# Sequence changes in a nanobody against a bacterial nucleotide-binding protein

The target was a nucleotide-binding protein from Gammaproteobacteria, and the sequence shown may be one domain of it. The binder was a nanobody, a single-domain antibody, numbered here sequentially along the chain.

Target sequence: MPSFDIVSEVDLQEARNAVDNASREVESRFDFRGVEATFELNDANKTIKVLSESDFQVNQLLDILRAKLLRARY

Starting binder sequence: QVQLVESGGGLVQAGDSLRLSCAASGLTSSITALGWFRQAPGREREFVASILLIDGKTYGTDSVKGRFAISRDNAKNTMYLQMNSLKPEDTAVYYCAAAEILSSGDRQDYWGQGTQVTVSS

Computed backbone of the complex, before any changes:
């Protein structure tokens, strides 16, 4: 499946909060019903892997995740 | 501006069929899916079915699987809900919806004004 890794510039707790918030938003959206969509935080590397069924959906998930990471820093 | 207009609702008997239409205009490339929701009086609006714009993948809620089918005419930006074997419990206002994720990461949902479906026994 298509994936993309993003390196977090925030600390680990903020990254985990952002991943949790992004995951909850995706689970509530009707445009991801029946679609594989996951965020995987790698604590050691401070990276977040984004997986979905298409590059288009990965980019949509990245938009959501980046917004949550921005809010986590402020 | 995204505009969604439903049509095709009406009064029918249990067991009958109806086909709803949603004419969509102003769709941007960030619109990811079209869908149908419904709301019965005094109840919360509930998801019925969706179709992804990228590949046409469909998904329907359990209570309508096997009876309702969502489809799309790509050339006309029109979405349909074929409703078969209708039951009185399907009585509701049916809303067309569109889902958007902006580059800011913010989501935007768009709604039509709804079309009434009434199924009598």
């Amino acid at each position: 499946m298509p994936s993309f890794d993003i390196v977090s510039e925030v600390d680990l707790q903020e990254a985990r909060n952002a991943v949790d918030n992004a995951s909850r938003e995706v689970e509530s959206r009707f445009d991801f019903r029946g679609v594989e969509a996951t965020f995987e935080l790698n604590d050691a590397n401070k990276t977040i892997k984004v997986l979905s069924e298409s590059d288009f959906q990965v980019n949509q998930l990245l938009d959501i995740l980046r917004a949550k990471l921005l809010r986590a820093r402020y | 501006q995204v505009q969604l207009v439903e049509s095709g609702g009406g009064l029918v008997q249990a067991g009958d069929s109806l086909r709803l239409s949603c004419a969509a205009s102003g769709l941007t490339s960030s619109i990811t899916a079209l869908g149908w929701f419904r709301q019965a009086p005094g109840r919360e609006r509930e998801f019925v079915a969706s179709i992804l714009l990228i590949d046409g993948k469909t998904y329907g809620t359990d209570s309508v699987k096997g009876r309702f089918a969502i489809s799309r005419d790509n050339a006309k930006n029109t979405m349909y809900l074929q409703m078969n074997s209708l039951k009185p419990e399907d009585t509701a206002v049916y809303y067309c919806a569109a889902a958007e994720i902006l580059s800011s990461g913010d989501r935007q949902d768009y709604w039509g004004q709804g079309t009434q479906v009434t199924v009598s026994s």

All structures and outcomes below were computed, not measured: the effect of each change was inferred from how favorably a structure prediction model judged the modelled interface.

## 1. Changes at positions 33, 50, 59 and 104

The first variant combined A to V at position 33 (CDR1), S to L at position 50 and Y to W at position 59 (both CDR2), and S to N at position 104 (CDR3). Predicted binding to the target moved sharply downward, and the starting design remained the incumbent. In that design, binder A33 lay against target D31, S50 against target F30, and Y59 against target R33 and G34, while S104 only grazed D63 and A67. The model found no reliable placement for the variant, so its new contacts cannot be read. The old contacts do not show which change was responsible.

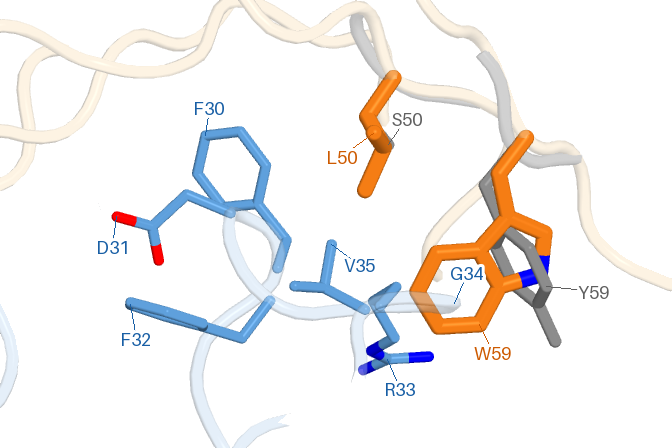
Close-up of Y to W at position 59 and S to L at position 50, with the old side chains in gray, the new ones in orange and target residues, including F30, R33 and G34, in blue. Each close-up shows one of several predicted models, with close polar atoms joined by dashes; a bond that most other predictions lack is treated as absent in the text.

## 2. Changes at positions 34, 59, 100 and 102

This variant carried L to V at position 34 (CDR1), Y to F at position 59 (CDR2), and E to R at position 100 and L to F at position 102 (both CDR3). Regarding the target, it was predicted to be a much worse binder than the incumbent, which was kept. Y59 had packed against target R33 and G34, and the backbone of E100 had hydrogen-bonded to target R29. L34 and L102 had made only marginal contact, with target F30 and D63 respectively. No dependable pose emerged for the variant. One possible contributor was the arginine at position 100, which brought a positive charge close to the positively charged R29.

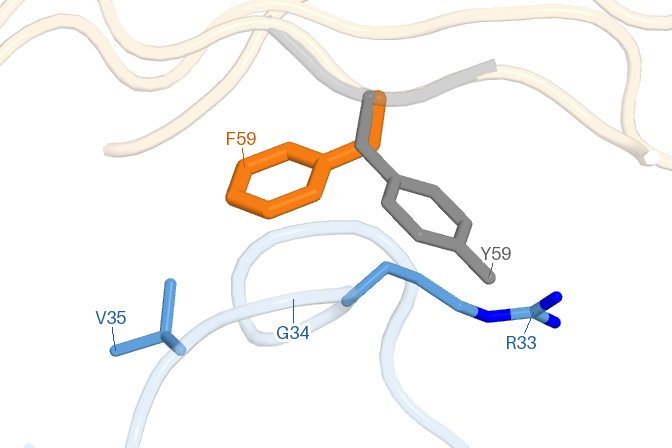
Close-up of Y to F at position 59, with target residues R33, G34 and V35.

## 3. Changes at positions 52, 99, 100 and 101

Here the changes were L to W at position 52 (CDR2) and, in CDR3, A to L at position 99, E to K at position 100 and I to V at position 101. Owing to them, the modelled complex weakened greatly, and the incumbent stood. Before the changes, A99 packed against target F30 and D31, and I101 against target R29, F32, Q60 and I64. L52 had light contact with D31, V35 and Q57. The variant could not be placed with any certainty. Lysine at position 100, like arginine before it, would have set a positive charge near target R29, which may have contributed.

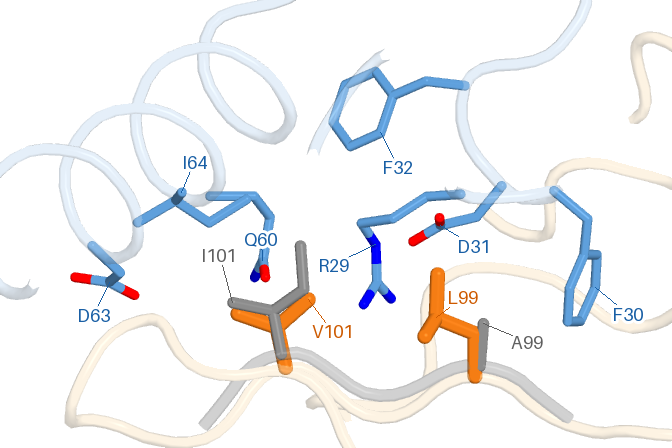
Close-up of I to V at position 101 and A to L at position 99, with target residues including R29, F30, D31, Q60 and I64.

## 4. Change at position 106

A single change was made in CDR3: D to P at position 106. Predicted binding to the target moved neither up nor down to any meaningful degree, and the change was not carried forward. D106 had formed a salt bridge with target R71, whereas P106 held no lasting contact with the target. Elsewhere, binder A33 gained packing against target F30. Because this change was tested alone, the result suggests that the salt bridge to R71 contributed little to the predicted interface.

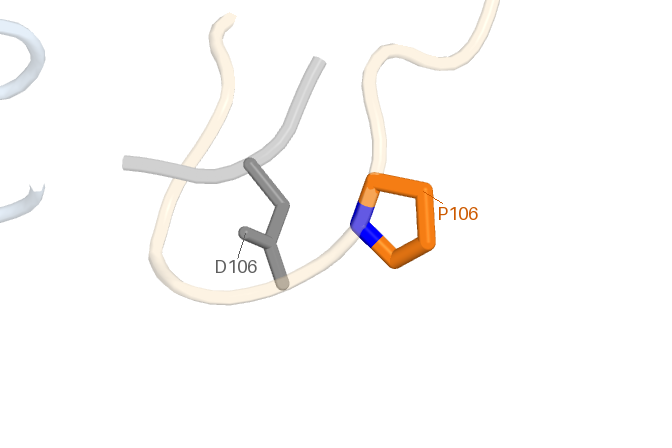
Close-up of D to P at position 106, where no target residue is close enough to be drawn.

## 5. Changes at positions 99, 101 and 107

Three CDR3 changes were combined: A to E at position 99, I to Y at position 101 and R to F at position 107. Regarding the target, this variant was predicted to be a better binder than the incumbent, and it became the new one. E99 packed against target R29, F30 and D31 and hydrogen-bonded to the backbone of F30 and D31, although its charge sat close to the like charge of D31. Y101 packed against F56, Q60 and D63 and hydrogen-bonded to D63. R107 had hydrogen-bonded to S28 but lay near the like-charged R29; F107 packed against E25 and R29 instead. Relief of that repulsion may have helped, but the three changes were not separated.

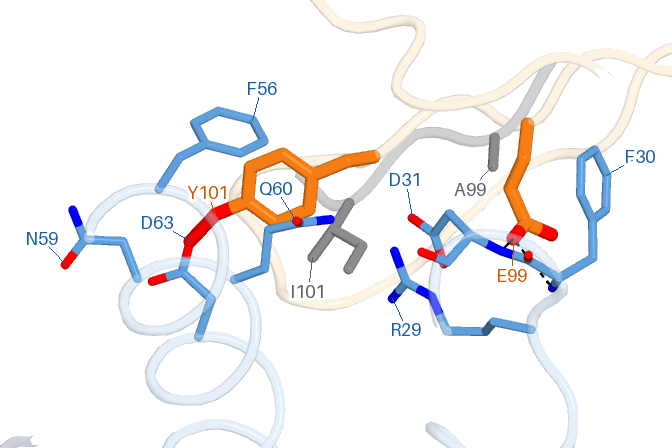
Close-up of I to Y at position 101 and A to E at position 99, with target residues including R29, F30, D31, F56 and D63.

## 6. Changes at positions 50, 59 and 107

The next variant had S to A at position 50 and Y to F at position 59 in CDR2, with F to I at position 107 in CDR3. Owing to these changes, the complex was predicted to weaken greatly, so the incumbent was retained. In it, S50 met target F30, Y59 packed against R33 and G34, and F107 lay against E25 and R29. The model offered no trustworthy arrangement for the variant. Isoleucine is greasy but not aromatic, so losing the ring beside R29 may have mattered.

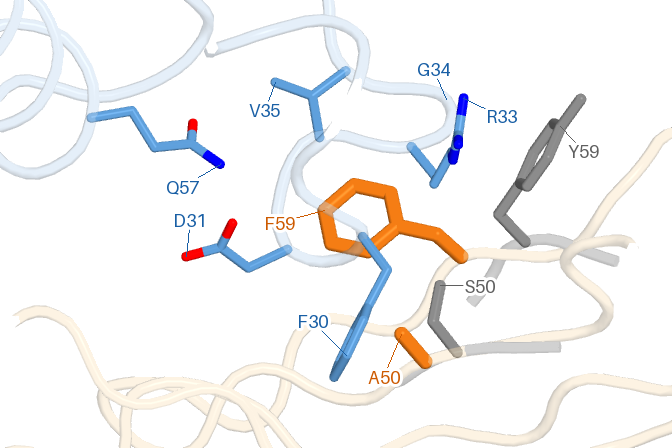
Close-up of Y to F at position 59 and S to A at position 50, with target residues including F30, R33 and G34.

## 7. Changes at positions 97, 101 and 103

All three changes fell in CDR3: A to S at position 97, Y to N at position 101 and S to P at position 103. Predicted binding to the target went steeply downward, and the incumbent was unchanged. A97 had packed against target F30, and Y101 against F56, Q60 and D63, with a hydrogen bond to D63. S103 had only brushed D63. The variant's pose was too uncertain to interpret. Asparagine is polar but smaller than tyrosine and lacks its ring, a plausible reason for part of the loss.

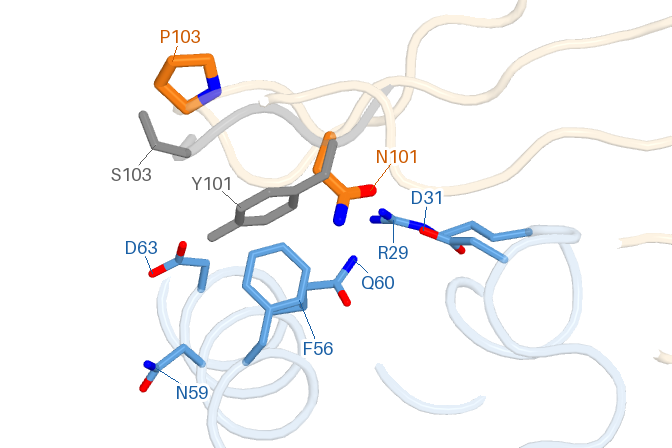
Close-up of Y to N at position 101 and S to P at position 103, with target residues including R29, F56, Q60 and D63.

## 8. Changes at positions 50, 57 and 109

This variant joined S to T at position 50 and K to L at position 57, both in CDR2, with D to K at position 109 in CDR3. Regarding the target, it was predicted to be a far worse binder than the incumbent, which held its place. K57 had formed a salt bridge with target E53 and a hydrogen bond to the backbone of G34. S50 had packed against F30, which D109 merely skimmed. No firm pose was obtained. Uncharged leucine could not pair with E53, which may have been one cause among the three changes.

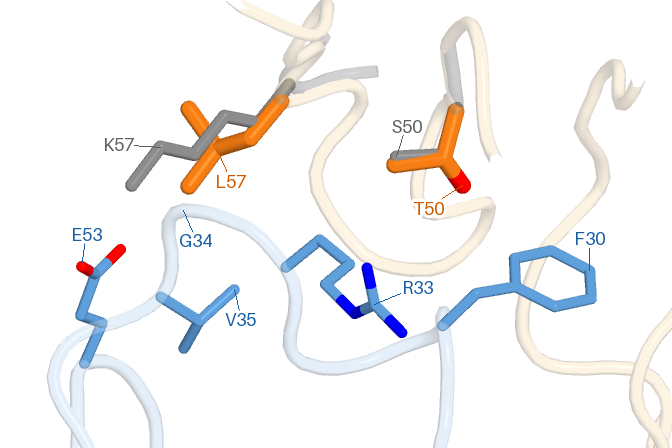
Close-up of K to L at position 57 and S to T at position 50, with target residues including F30, G34 and E53.

## 9. Changes at positions 52, 54, 101 and 107

Four changes were made: L to H at position 52 and I to L at position 54 in CDR2, and Y to F at position 101 and F to K at position 107 in CDR3. Owing to them, the modelled complex weakened, plainly rather than drastically, and the incumbent was kept. H52 lost the packing that L52 had against target D31, while L54 still packed against F56 as I54 had. F101 kept contact with Q60 and D63 and reached R29 and I64, but gave up F56 and the hydrogen bond to D63. K107 retained R29 but not E25. The lost hydrogen bond at position 101 probably contributed, since phenylalanine has no hydroxyl group.

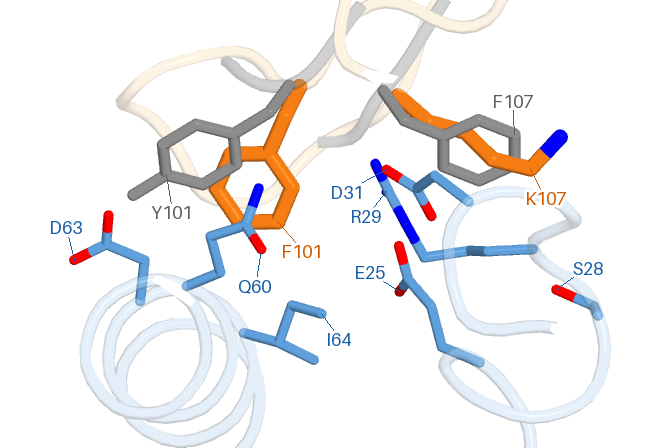
Close-up of Y to F at position 101 and F to K at position 107, with target residues including E25, R29, Q60, D63 and I64.

## 10. Change at position 99

One CDR3 residue was altered: E to W at position 99. Predicted binding to the target fell far downward, and E99 was retained. W99 still packed against target R29, F30 and D31 and hydrogen-bonded to D31, but the hydrogen bonds from E99 to the backbone of F30 and D31 were gone. Binder T32 also lost its packing against D31. Tryptophan lacks the negative charge that suits nearby R29, a likely factor, though the surviving contacts do not account for so large a drop.

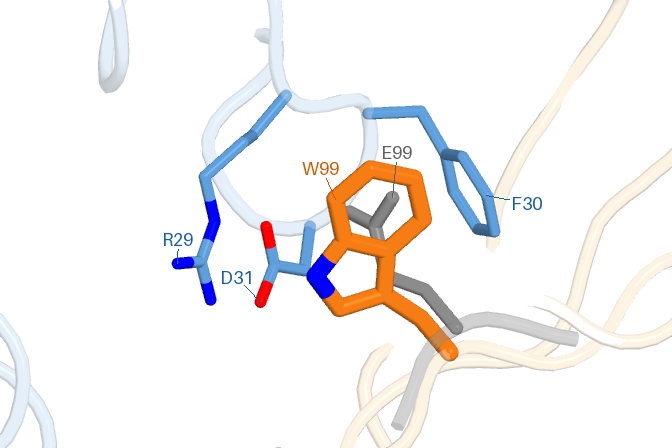
Close-up of E to W at position 99, with target residues R29, F30 and D31.

## 11. Changes at positions 52, 99, 101 and 107

The changes were L to E at position 52 (CDR2) and, in CDR3, E to M at position 99, Y to K at position 101 and F to K at position 107. Regarding the target, this variant was predicted to be a worse binder than the incumbent, which remained in place. The binder also settled in a different pose. E52 touched S28, R29 and F30 only lightly, M99 packed against F30 alone, and K101 had no lasting contact. K107 now packed against R33, with its backbone hydrogen-bonded to the same residue. The loss of everything Y101 had contributed may explain part of the decline, but the shifted pose prevents a finer assignment.

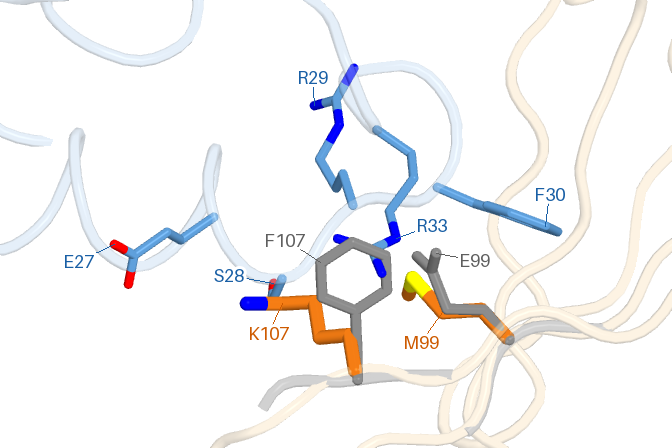
Close-up of E to M at position 99 and F to K at position 107, with target residues including S28, R29, F30 and R33.

## 12. Changes at positions 32, 52, 54 and 107

This set comprised T to W at position 32 (CDR1), L to N at position 52 and I to V at position 54 (both CDR2), and F to D at position 107 (CDR3). Owing to these changes, the complex was predicted to weaken severely, and the incumbent carried on. T32 had hydrogen-bonded to target D31 and packed against D31 and F56; L52 had packed against D31, I54 against F56, and F107 against E25 and R29. The variant had no well-defined placement. Aspartate removed the aromatic ring at position 107, as isoleucine had earlier, and this may have been part of the cause.

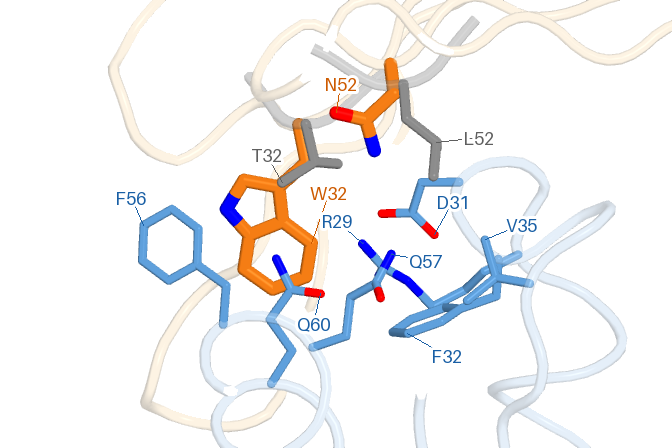
Close-up of T to W at position 32 and L to N at position 52, with target residues including D31, F56 and Q60.

## 13. Changes at positions 33, 54 and 97

Here A to G at position 33 (CDR1), I to L at position 54 (CDR2) and A to G at position 97 (CDR3) were combined. Predicted binding to the target dropped heavily downward, and none of the changes was kept. A33 had packed against target F30 and D31, A97 against F30, and I54 against F56. The modelled position of the variant was unreliable. Glycine has no side chain to pack with, so the two alanine replacements may have thinned the contact around F30.

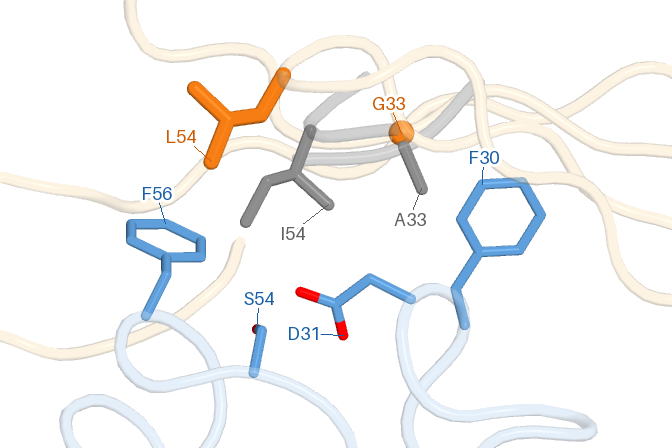
Close-up of I to L at position 54 and A to G at position 33, with target residues F30, D31, S54 and F56.

## 14. Change at position 108

A single CDR3 change was tested: Q to P at position 108. Regarding the target, the variant was predicted to be a better binder than the incumbent, and it took over that role. Q108 had made no durable contact, whereas P108 packed against target F30. E99 gained a salt bridge with R29 but lost its hydrogen bond to the backbone of D31, and the backbones of E100 and Y101 both gained hydrogen bonds to R29. Nonpolar proline probably suited the aromatic F30 better than polar glutamine did.

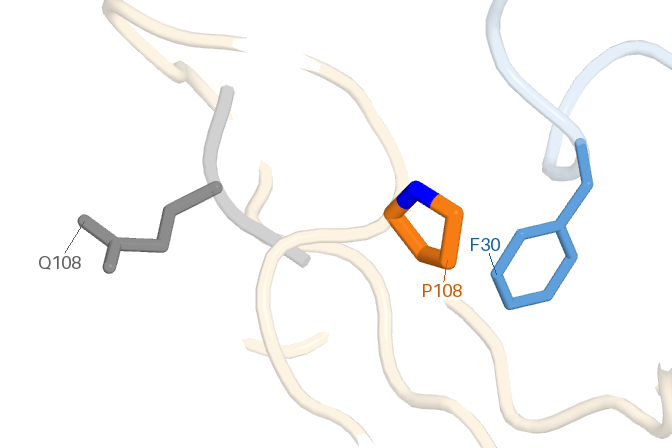
Close-up of Q to P at position 108, with target residue F30.

## 15. Changes at positions 52, 54, 103 and 109

This variant combined L to I at position 52 and I to R at position 54 in CDR2 with S to Y at position 103 and D to A at position 109 in CDR3. Owing to these changes, the modelled complex strengthened, and the variant became the incumbent. I52 packed against target D31 just as L52 had. R54 kept its packing against F56, lost that against Q57 and gained a hydrogen bond to S54, a polar contact that isoleucine could not make and a possible source of the gain. Y103 still only grazed E25 and R29, and A109, like D109, had no stable contact. F107 gained packing against S28, while E99 lost its salt bridge with R29.

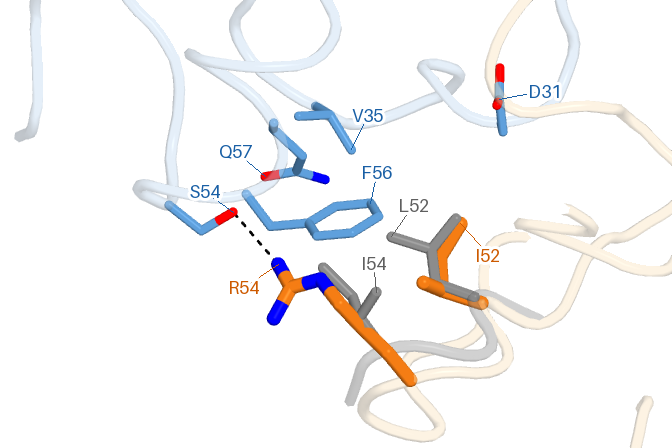
Close-up of I to R at position 54 and L to I at position 52, with target residues including D31, S54 and F56.

## 16. Changes at positions 32, 59, 100 and 101

The changes were T to I at position 32 (CDR1), Y to N at position 59 (CDR2), and E to R at position 100 and Y to D at position 101 (both CDR3). Predicted binding to the target went strongly downward, and the incumbent survived. T32 had hydrogen-bonded to target D31, Y59 had packed against R33 and G34, and the backbone of E100 had bonded to R29. The side chain of Y101 had hydrogen-bonded to D63 and to the backbone of N59 and Q60. The model gave no credible pose for the variant. Aspartate at position 101 would have brought a negative charge toward the like-charged D63, a plausible contributor.

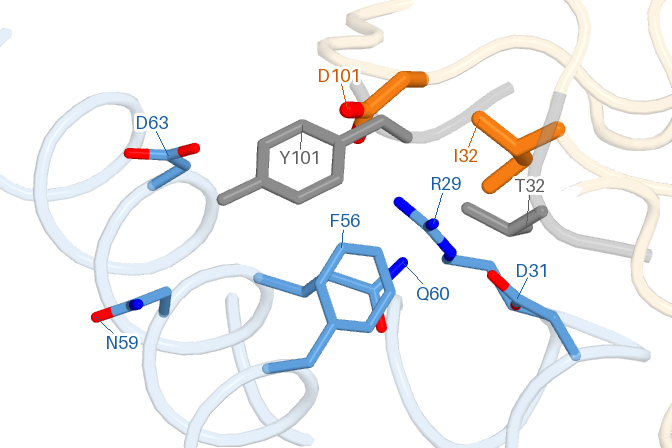
Close-up of Y to D at position 101 and T to I at position 32, with target residues including D31, F56, Q60 and D63.

## 17. Changes at positions 32, 33, 102 and 107

This variant contained T to P at position 32 and A to D at position 33 in CDR1, with L to I at position 102 and F to I at position 107 in CDR3. Regarding the target, it was predicted to be a much worse binder than the incumbent, which was kept. T32 had hydrogen-bonded to target D31, A33 had packed against F30 and D31, L102 against D63 and I64, and F107 against E25, S28 and R29. The variant's placement could not be trusted. Aspartate at position 33 would have added a negative charge near D31, which may have contributed.

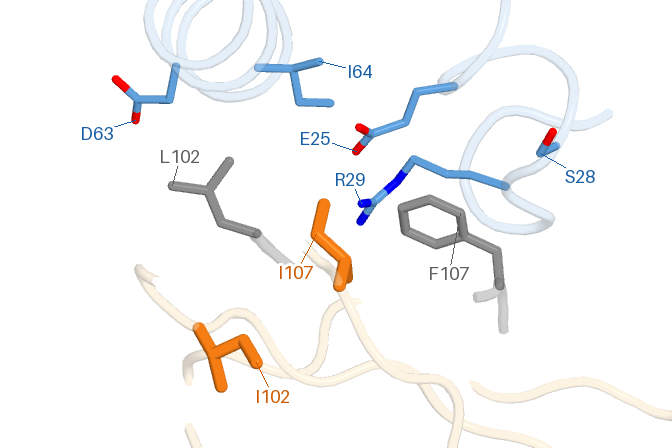
Close-up of F to I at position 107 and L to I at position 102, with target residues E25, S28, R29, D63 and I64.

## The best design

The incumbent from the fifteenth variant was the best design overall, and it was predicted to bind far better than the starting nanobody. It differed from the start by I52, R54, E99, Y101, Y103, F107, P108 and A109.

Best binder sequence: QVQLVESGGGLVQAGDSLRLSCAASGLTSSITALGWFRQAPGREREFVASIILRDGKTYGTDSVKGRFAISRDNAKNTMYLQMNSLKPEDTAVYYCAAEEYLYSGDFPAYWGQGTQVTVSS

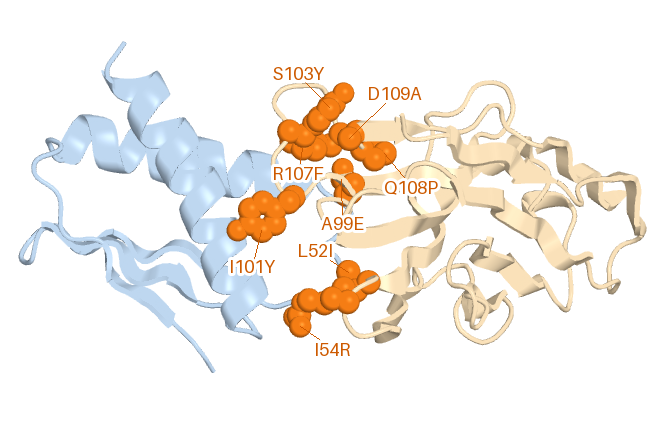
The whole complex, with the target in pale blue, the binder in pale orange and the side chains that differ from the start as orange spheres.

## What this target wants from a binder

The predictions favored a CDR3 that engages target R29, F30 and D31 while reaching across to Q60 and D63. At position 101, tyrosine, which offers both a ring and a hydroxyl group, was preferred; variants with valine, asparagine, phenylalanine, lysine or aspartate there all fell behind, though always alongside other changes. At position 99, glutamate suited the ground between R29 and the backbone of F30. Tryptophan, tested alone, was much worse, and the variants with leucine or methionine also lost. Position 107 favored phenylalanine over isoleucine, lysine or aspartate, again in combinations. Proline at position 108, tested alone, gave a predicted gain beside F30.

Around this core, the predictions favored small residues at positions 33, 50 and 97, tyrosine at 59 and threonine at 32. Every variant that altered one of them declined, but none isolated its effect. At position 54, arginine appeared in an improved variant, while leucine and valine appeared only in weaker ones. Leucine or isoleucine at position 52 was compatible with good predicted binding.

The main things to avoid were added positive charge at position 100, near R29, and added negative charge close to D31 or D63, unless it is offset as it appears to be for E99. Removing K57 also looked risky, though that too was tested only in combination. The salt bridge from D106 to R71 appeared dispensable.